The target is large ribosomal subunit protein eL33 from Candidatus Parvarchaeota.

Target sequence: MAKIVSYKRGRKTQKMNQAIASIEKVSNREEAGKYIGKRVEIAFSKTSIKGVVVKPHGNRGKVVIRFRRGLPGQAMNREIKLD

Starting nanobody, numbered sequentially along the chain: QVQLVESGGGLVQAGGSLRLSCAASGNLSNFHIWGWYRQTPGSQRELVATIRIDKGKAAGNTNYVDSVKGRFTISGDNAKNTVYLQMSSLKPEDTAVYYCNLYDFPDKDDGFYDYWGQGTQVTVSS

The two are predicted to dock like this:
Amino acid sequence: MAKIVSYKRGRKTQKMNQAIASIEKVSNREEAGKYIGKRVEIAFSKTSIKGVVVKPHGNRGKVVIRFRRGLPGQAMNREIKLD
Amino acid sequence: QVQLVESGGGLVQAGGSLRLSCAASGNLSNFHIWGWYRQTPGSQRELVATIRIDKGKAAGNTNYVDSVKGRFTISGDNAKNTVYLQMSSLKPEDTAVYYCNLYDFPDKDDGFYDYWGQGTQVTVSS
Repeated sequence: MAKIVSYKRGRKTQKMNQAIASIEKVSNREEAGKYIGKRVEIAFSKTSIKGVVVKPHGNRGKVVIRFRRGLPGQAMNREIKLD
Repeated sequence: QVQLVESGGGLVQAGGSLRLSCAASGNLSNFHIWGWYRQTPGSQRELVATIRIDKGKAAGNTNYVDSVKGRFTISGDNAKNTVYLQMSSLKPEDTAVYYCNLYDFPDKDDGFYDYWGQGTQVTVSS
């Protein structure tokens, strides 16, 4: 459904607590905007990290997600559960 | 730290209007996202509308679920730490408990805080 395509650092913390994600069948900024405020979860083998969609990214349907804590280095292309 | 209080619900005839308000106590970060959700018995809460506030500005950052587009308007008053939902052309299907939600994103934290109000009943009769 959604996947991480790149990482973003938090502005003040230097942690990788934000990511840019693609959403299946979402290809423009207007459609991406419908996801602002949606809760997300990314799962790893023994943990998961919750986040929220905070804004569109660019004009091709991507979004910025802010997570509760920093992402591990192996999050690229991982599937994201959308609520 | 932050408490949300909704108001403005009630009973209204189909085709009527209501304005919901949600006021936050305490200080909000420059970046926060307000949401309105609604819930009927036996269902999960549905996201209805969001507004993103960044550096006290709301321009270009509102979103709605398709079923309310053109009928509902979300807006904010940053001086009062308050969000509104103006509901027009109400339908019986809009009957629900409406909840205010706030995601607050402090500048110096990695995470975020989420807050919920207690809910306010909206009932639309035919």

All structures and binding effects described here are computed rather than measured.

The first design, D107Q/G111T, leaves predicted binding essentially unchanged. Both mutations are in the binder's CDR3, where neither Asp107 nor its glutamine replacement holds a steady contact. Gly111 uses its backbone to hydrogen bond to target Arg66, whereas threonine lies against target Arg68 and bonds to that residue's backbone. In CDR2, Thr50 loses its hydrogen bond to target Ile36. These exchanges may roughly cancel, and the starting nanobody remains the parent sequence.

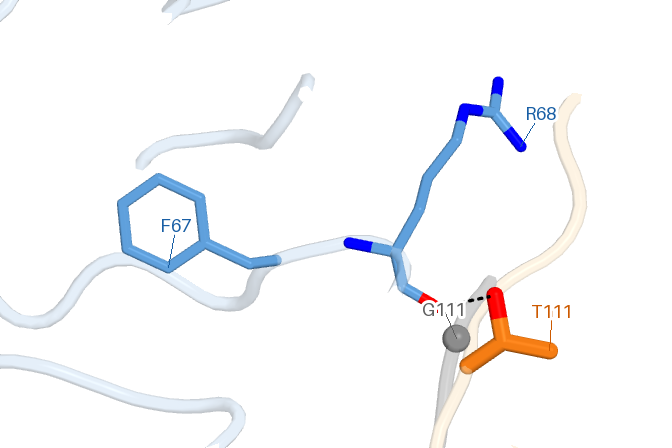
G111T beside target Phe67 and Arg68, with the old side chain in gray, the new one in orange and target residues in blue. The close-ups each come from a single predicted structure, whose polar contacts are dashed; only those that persist from model to model count as bonds in the text.

F105P is predicted to weaken binding. Phe105 in CDR3 rests on Val52, Val54 and Arg66, a patch on the target's strands, while proline only grazes Arg66. The binder's Asn101 and Asp114 pick up polar contacts with target Arg39 as Tyr103 leaves it, but these apparently cannot make up for uncovering the valines. Phenylalanine stays.

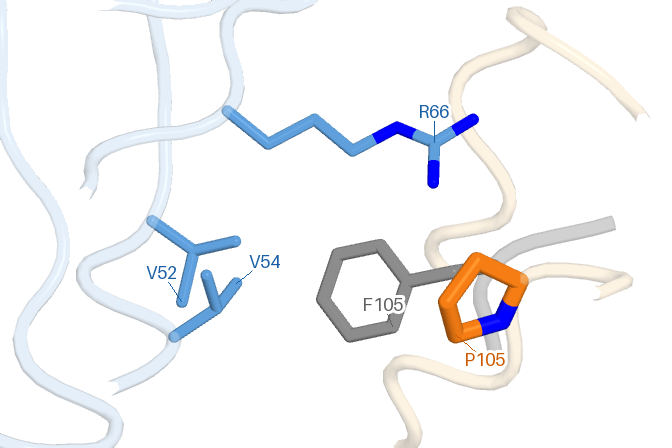
F105P with target Val52, Val54 and Arg66.

With F31L, in CDR1, the modelled interface improves. Leucine lies against target Val54 just as phenylalanine does, so the contacts offer no clear explanation. A smaller, aliphatic side chain may simply sit more comfortably here. The mutation becomes part of the parent sequence.

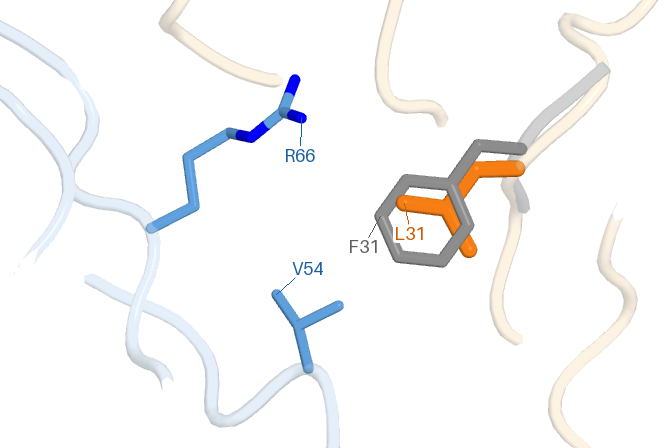
F31L with target Val54 and Arg66.

F112Y scores level with the parent sequence. Phe112 in CDR3 covers a broad surface formed by target Lys50, Gly51, Val52, Arg66, Phe67 and Arg68. Tyrosine preserves all of this except the Lys50 contact, and its hydroxyl finds no hydrogen-bonding partner on the target. The shared six-membered ring seems to be what matters, and the mutation is not adopted.

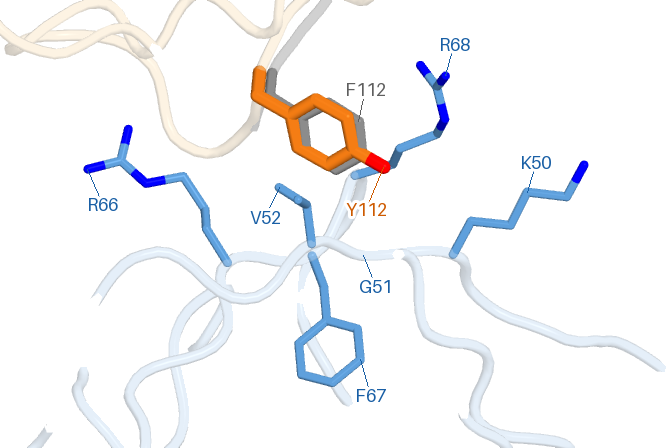
F112Y against target Lys50, Gly51, Val52, Arg66, Phe67 and Arg68.

F112W, at the same position, is predicted to impair binding. Tryptophan covers much the same surface and adds hydrogen bonds with target Arg66 and Arg68, but it loses touch with Phe67, which both phenylalanine and tyrosine reach. I would infer that the larger indole seats less well, and that the extra bonds do not repay the poorer fit. Phe112 is retained.

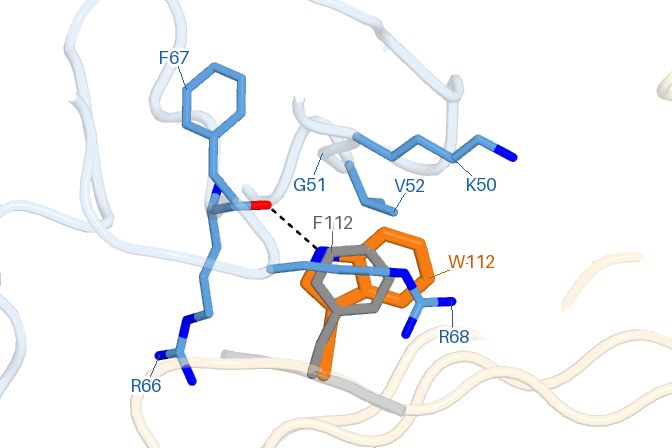
F112W against target Lys50, Gly51, Val52, Arg66, Phe67 and Arg68.

T50I has no appreciable effect on predicted binding. The hydroxyl of Thr50 in CDR2 bonds to the backbone of target Ile36, and isoleucine replaces this with nonpolar contact to the same loop residue. Meanwhile, the binder's Tyr103 gains a hydrogen bond to target Arg39, and framework Leu47 leaves target Lys38. Either chemistry appears acceptable beside Ile36, and threonine stays.

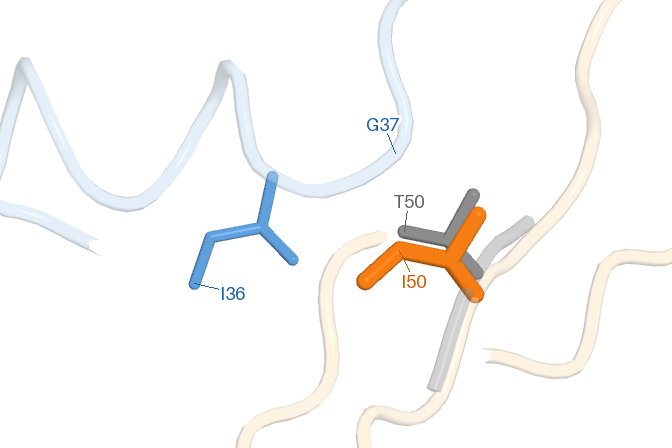
T50I with target Ile36 and Gly37.

The modelled interface is about as good with D110L as without it. Asp110 in CDR3 touches target Asn17 and bonds to it through the binder's backbone, while leucine merely brushes target Arg68. The binder's Asp107 gains a backbone hydrogen bond to target Arg66, and Phe112 loses Lys50. The link to Asn17 therefore looks replaceable, but the parent sequence is kept.

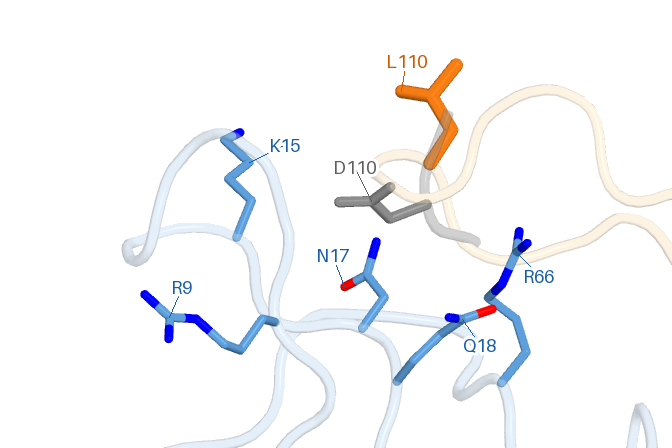
D110L near target Arg9, Lys15, Asn17, Gln18 and Arg66.

L31I scores about the same as the parent sequence. Isoleucine fails to maintain the contact that leucine makes with target Val54, and the binder's Phe112 again lets go of Lys50. Since this costs so little, the earlier gain at position 31 may owe more to removing the aromatic ring than to touching Val54. Leucine is retained.

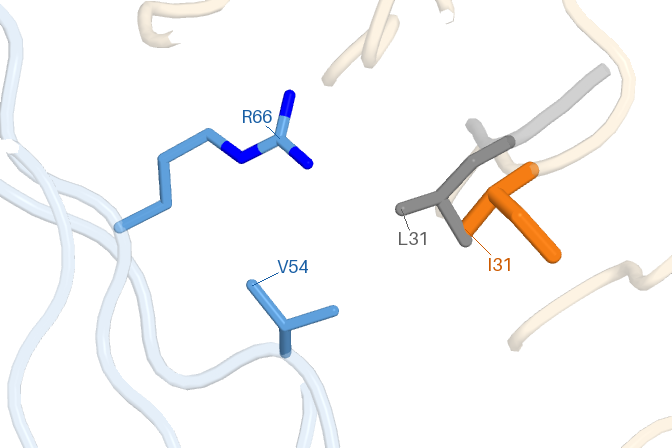
L31I with target Val54 and Arg66.

I33V is predicted to weaken binding sharply. Ile33 in CDR1 sits against target Gly37, and valine, just one carbon shorter, makes no lasting contact. The binder also loses the links from Leu47 to target Lys38, Asn63 to Gly33 and Asp110 to Asn17, although Pro106 gains a backbone bond to Arg66. Because glycine has no side chain to offer, the binder must span the gap itself, and falling short may unsettle the wider interface. The mutation is dropped.

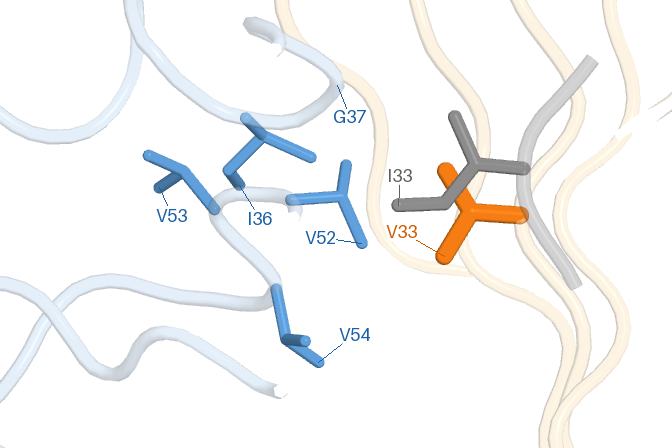
I33V facing target Ile36, Gly37, Val52, Val53 and Val54.

With G111W/F112A, the modelled interface deteriorates severely. The complex can no longer be placed reliably, so there are no new contacts to interpret. In the parent sequence, Gly111 supplies a backbone bond to target Arg66 and Phe112 covers the surface around Val52 and Phe67. Removing that ring is a plausible cause, but so is forcing tryptophan into a glycine position, and this design cannot separate them. Neither mutation is kept.

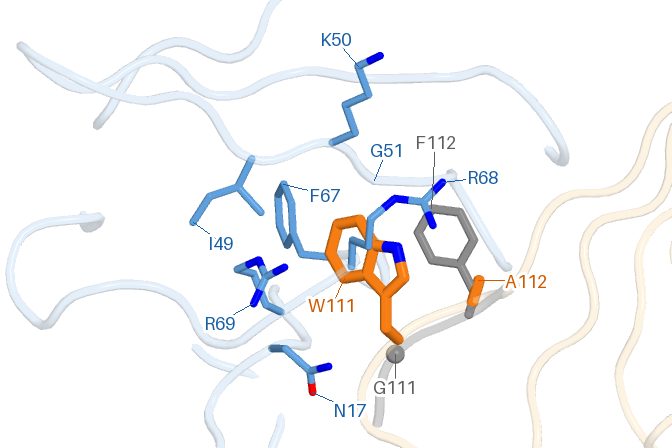
G111W/F112A laid onto the earlier design's pose, near target residues including Lys50, Gly51, Phe67 and Arg68.

Y103R/D110Q is predicted to strengthen binding. Like Tyr103, the new CDR3 arginine lies on target Arg39 and Val52, and it adds a hydrogen bond to the backbone of Gly37, though it brings positive charge close to Arg39. Gln110 makes a backbone bond to target Arg66 in place of the aspartate's bond to Asn17.

The surroundings adjust too. The binder's Tyr37 and Asn101 bond to target Arg39, Asn63 bonds to the Ile36 backbone, and Lys69 is no longer close to the like-charged target Lys34, while Leu31 and Leu47 lose their contacts. The gain cannot be assigned to either mutation alone, and both enter the parent sequence.

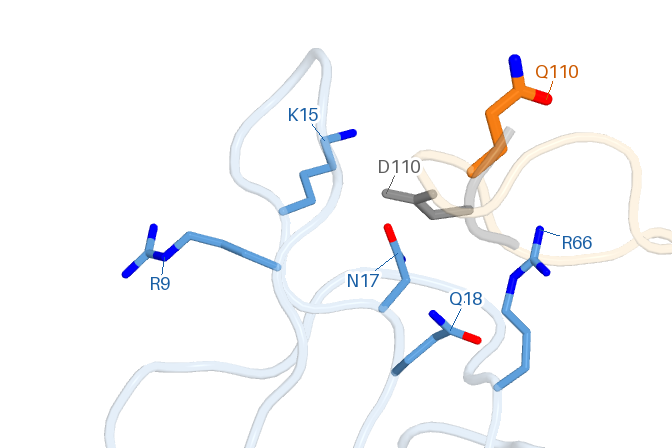
D110Q near target Arg9, Lys15, Asn17, Gln18 and Arg66.

I33F/R52G scores below this new parent sequence. Phe33 spreads beyond target Gly37 onto Ile36, Val52, Val53 and Val54. In CDR2, Arg52 lies along target Ile36 and bonds to the Val54 backbone, whereas glycine retains only a glancing contact with Ile36. The binder shifts its pose, forming a salt bridge from Asp54 to target Arg66 but losing hydrogen bonds from Tyr37 to Arg39 and from Asn63 to Gly33. Either mutation could be responsible, and both are discarded.

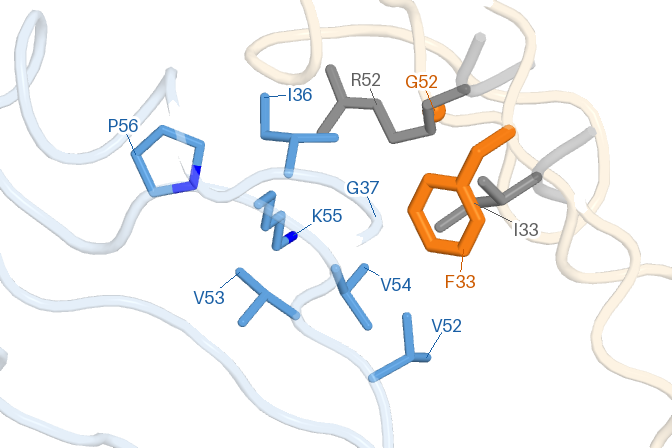
I33F/R52G with target Ile36, Gly37 and the stretch from Val52 to Pro56.

F112G is predicted to impair binding drastically. Glycine removes the ring that covers target Gly51, Val52, Arg66, Phe67 and Arg68, and no dependable binding geometry emerges. It may also make CDR3 more flexible, as it follows another glycine. This single mutation marks Phe112 as an anchor worth keeping, and suggests that losing the ring could suffice to explain the G111W/F112A result.

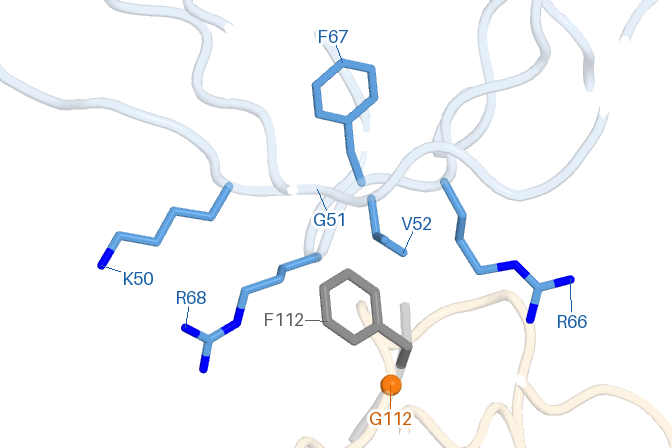
F112G with target Lys50, Gly51, Val52, Arg66, Phe67 and Arg68.

R103F scores above the parent sequence. Phenylalanine keeps the contacts with target Arg39 and Val52, giving up the hydrogen bond to Gly37 but also removing the positive charge beside Arg39. Framework Trp116 now rests on Arg39 as well, while the binder's Asn63 loses its bond to Ile36. A neutral ring probably suits this spot because it can lie against both an arginine and a valine without repulsion. Phe103 is carried forward.

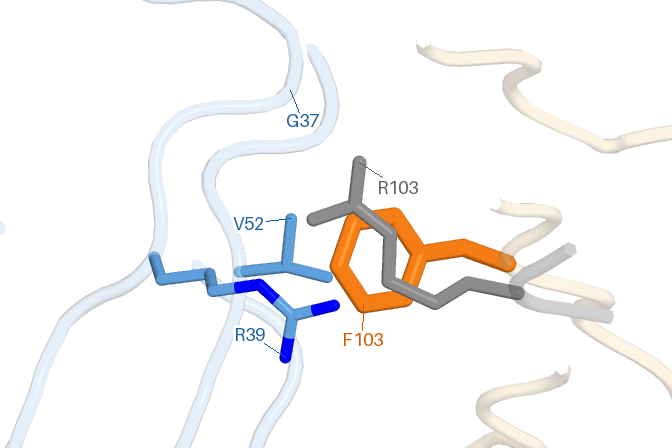
R103F with target Gly37, Arg39 and Val52.

The modelled interface deteriorates with R52Y. Tyrosine touches target Ile36 and Val54, and the binder's Ile33 gains contact with Ile36, but the arginine's hydrogen bond to the Val54 backbone is gone. Glycine at this position also lacks that bond, which fits the idea that a long, flexible donor serves better here than nonpolar contact alone. Arg52 stays.

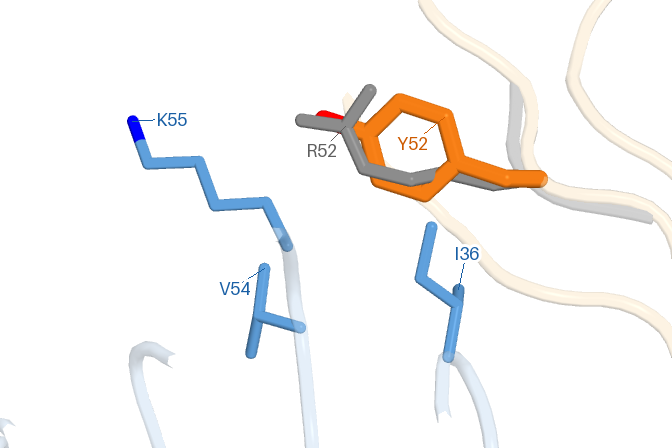
R52Y with target Ile36, Val54 and Lys55.

I33F/K108L is predicted to weaken binding greatly. Phe33 again reaches past target Gly37, here to Ile36 and Val54, while the binder's Phe112 loses contact with Arg66. Lys108 in CDR3 only skims target Asn17, Gln18 and Arg66, and leucine skims Arg66 alone. Suspicion falls on an oversized ring at position 33, since both designs containing it fare poorly, but it is never tested by itself. The parent sequence is unchanged.

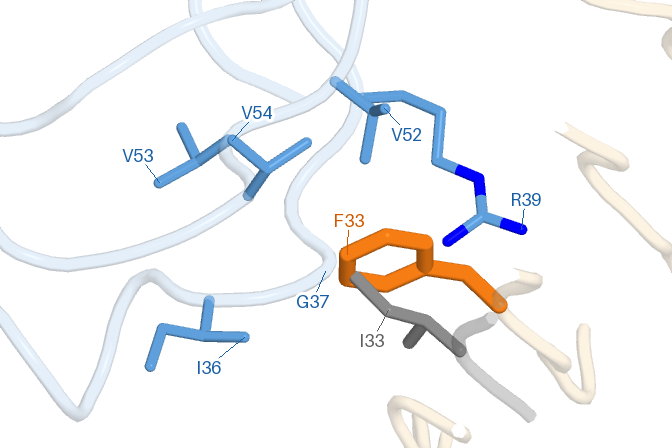
I33F with target Ile36, Gly37, Arg39, Val52, Val53 and Val54.

K108D makes little difference to predicted binding. Aspartate gives up the lysine's fleeting contacts and forms no stable ones of its own, although neighbouring Asp109 gains a salt bridge to target Arg66. Tolerance of a charge reversal suggests that position 108 is peripheral. It also adds to the suspicion of Phe33, though leucine at 108 could behave differently. Lysine is kept.

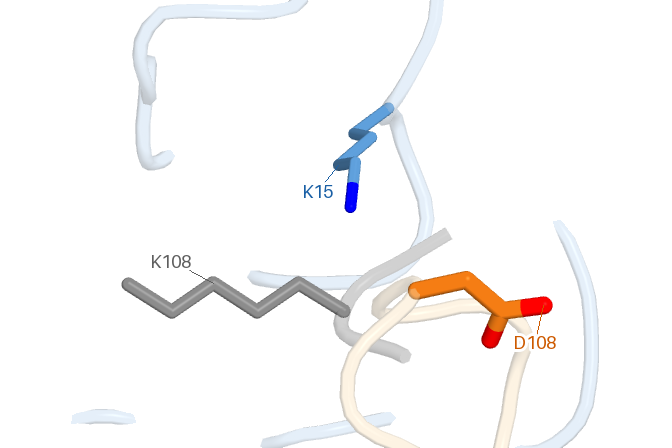
K108D near target Lys15, with the old binder laid onto the new pose.

D109F scores on a par with the parent sequence. Asp109 in CDR3 makes only faint contact with the target loop residues from Gly10 to Asn17, and phenylalanine is just as loosely associated with Arg66. The binder's Gln110 gains a backbone bond to target Asn17. The ring apparently finds no surface to settle on, and the mutation is not adopted.

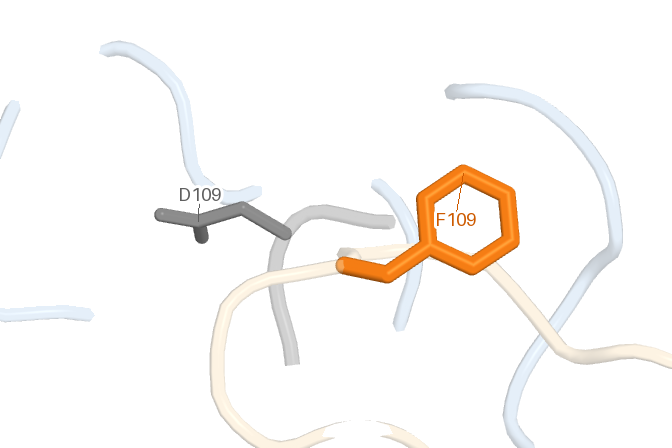
D109F with the old binder laid onto the new pose and no target residue close enough to be drawn.

With N101P/Q110N, predicted binding is much weaker. In CDR3, Asn101 lightly touches target Arg39 and proline makes no steady contact, while Asn110 sits more firmly on target Asn17 than glutamine does. The binder's Tyr37 and Asp114 both lose their polar links to Arg39, despite new contacts from Tyr37, Ile33 and Thr50 to target Gly37, Val54 and Ile36, respectively. Proline may distort the base of CDR3 and disturb the residues around Arg39, but the two mutations are not separated. Neither is kept.

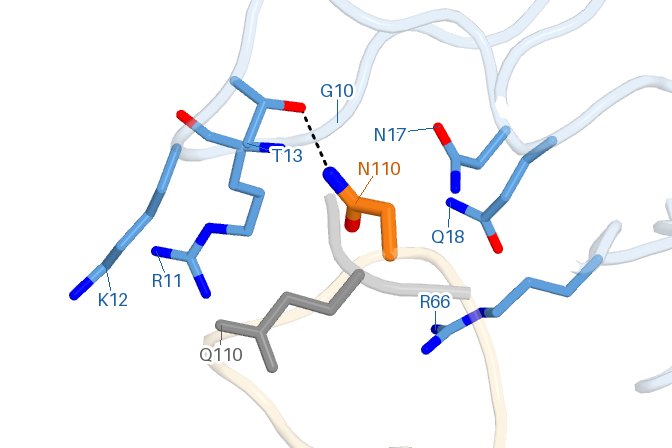
Q110N near target Gly10, Arg11, Lys12, Thr13, Asn17, Gln18 and Arg66.

The best design overall is the one produced by R103F, which differs from the starting nanobody by F31L/Y103F/D110Q. It scores far above the start, and its interface is modelled with confidence.

Final sequence: QVQLVESGGGLVQAGGSLRLSCAASGNLSNLHIWGWYRQTPGSQRELVATIRIDKGKAAGNTNYVDSVKGRFTISGDNAKNTVYLQMSSLKPEDTAVYYCNLFDFPDKDQGFYDYWGQGTQVTVSS

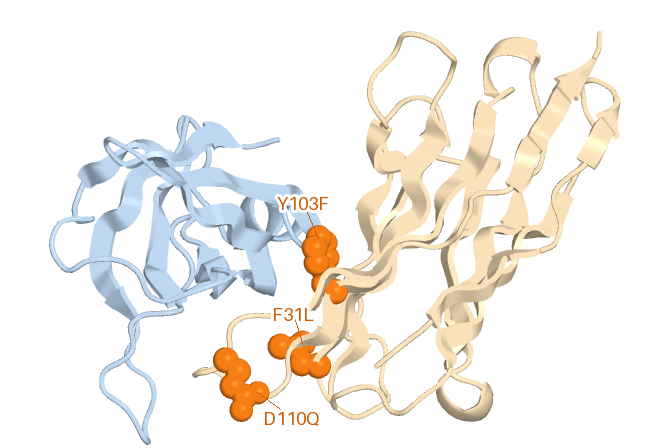
The whole final complex, with the target in pale blue, the binder in pale orange and the side chains that differ from the start as orange spheres.

The predictions favor a binder that lays aromatic CDR3 side chains across the target's strands. Position 112 wants phenylalanine or tyrosine over Gly51, Val52, Arg66, Phe67 and Arg68. Phe105 covers Val52, Val54 and Arg66, and a neutral phenylalanine at 103 lies between Arg39 and Val52. Around target Arg39, the favored design also has a hydrogen bond from Tyr37, contact from Trp116 and a salt bridge from Asp114, which pairs with Arg68 too.

Outside CDR3, the models favor isoleucine at 33 against target Gly37, arginine at 52 to reach the Val54 backbone, and an aliphatic residue over phenylalanine at 31. Binder Thr50 and Asn63 bond to the backbones of target Ile36 and Gly33, although isoleucine serves equally well at 50. Positions 107 to 110 look comparatively tolerant.

The predictions argue against glycine or tryptophan at 112, proline at 105, valine at 33, tyrosine at 52 and positive charge beside target Arg39. Phenylalanine at 33 and proline at 101 also warrant caution, though each appears only alongside another mutation. Across these designs, preserving the fit of the anchoring side chains seems to matter more than adding contacts.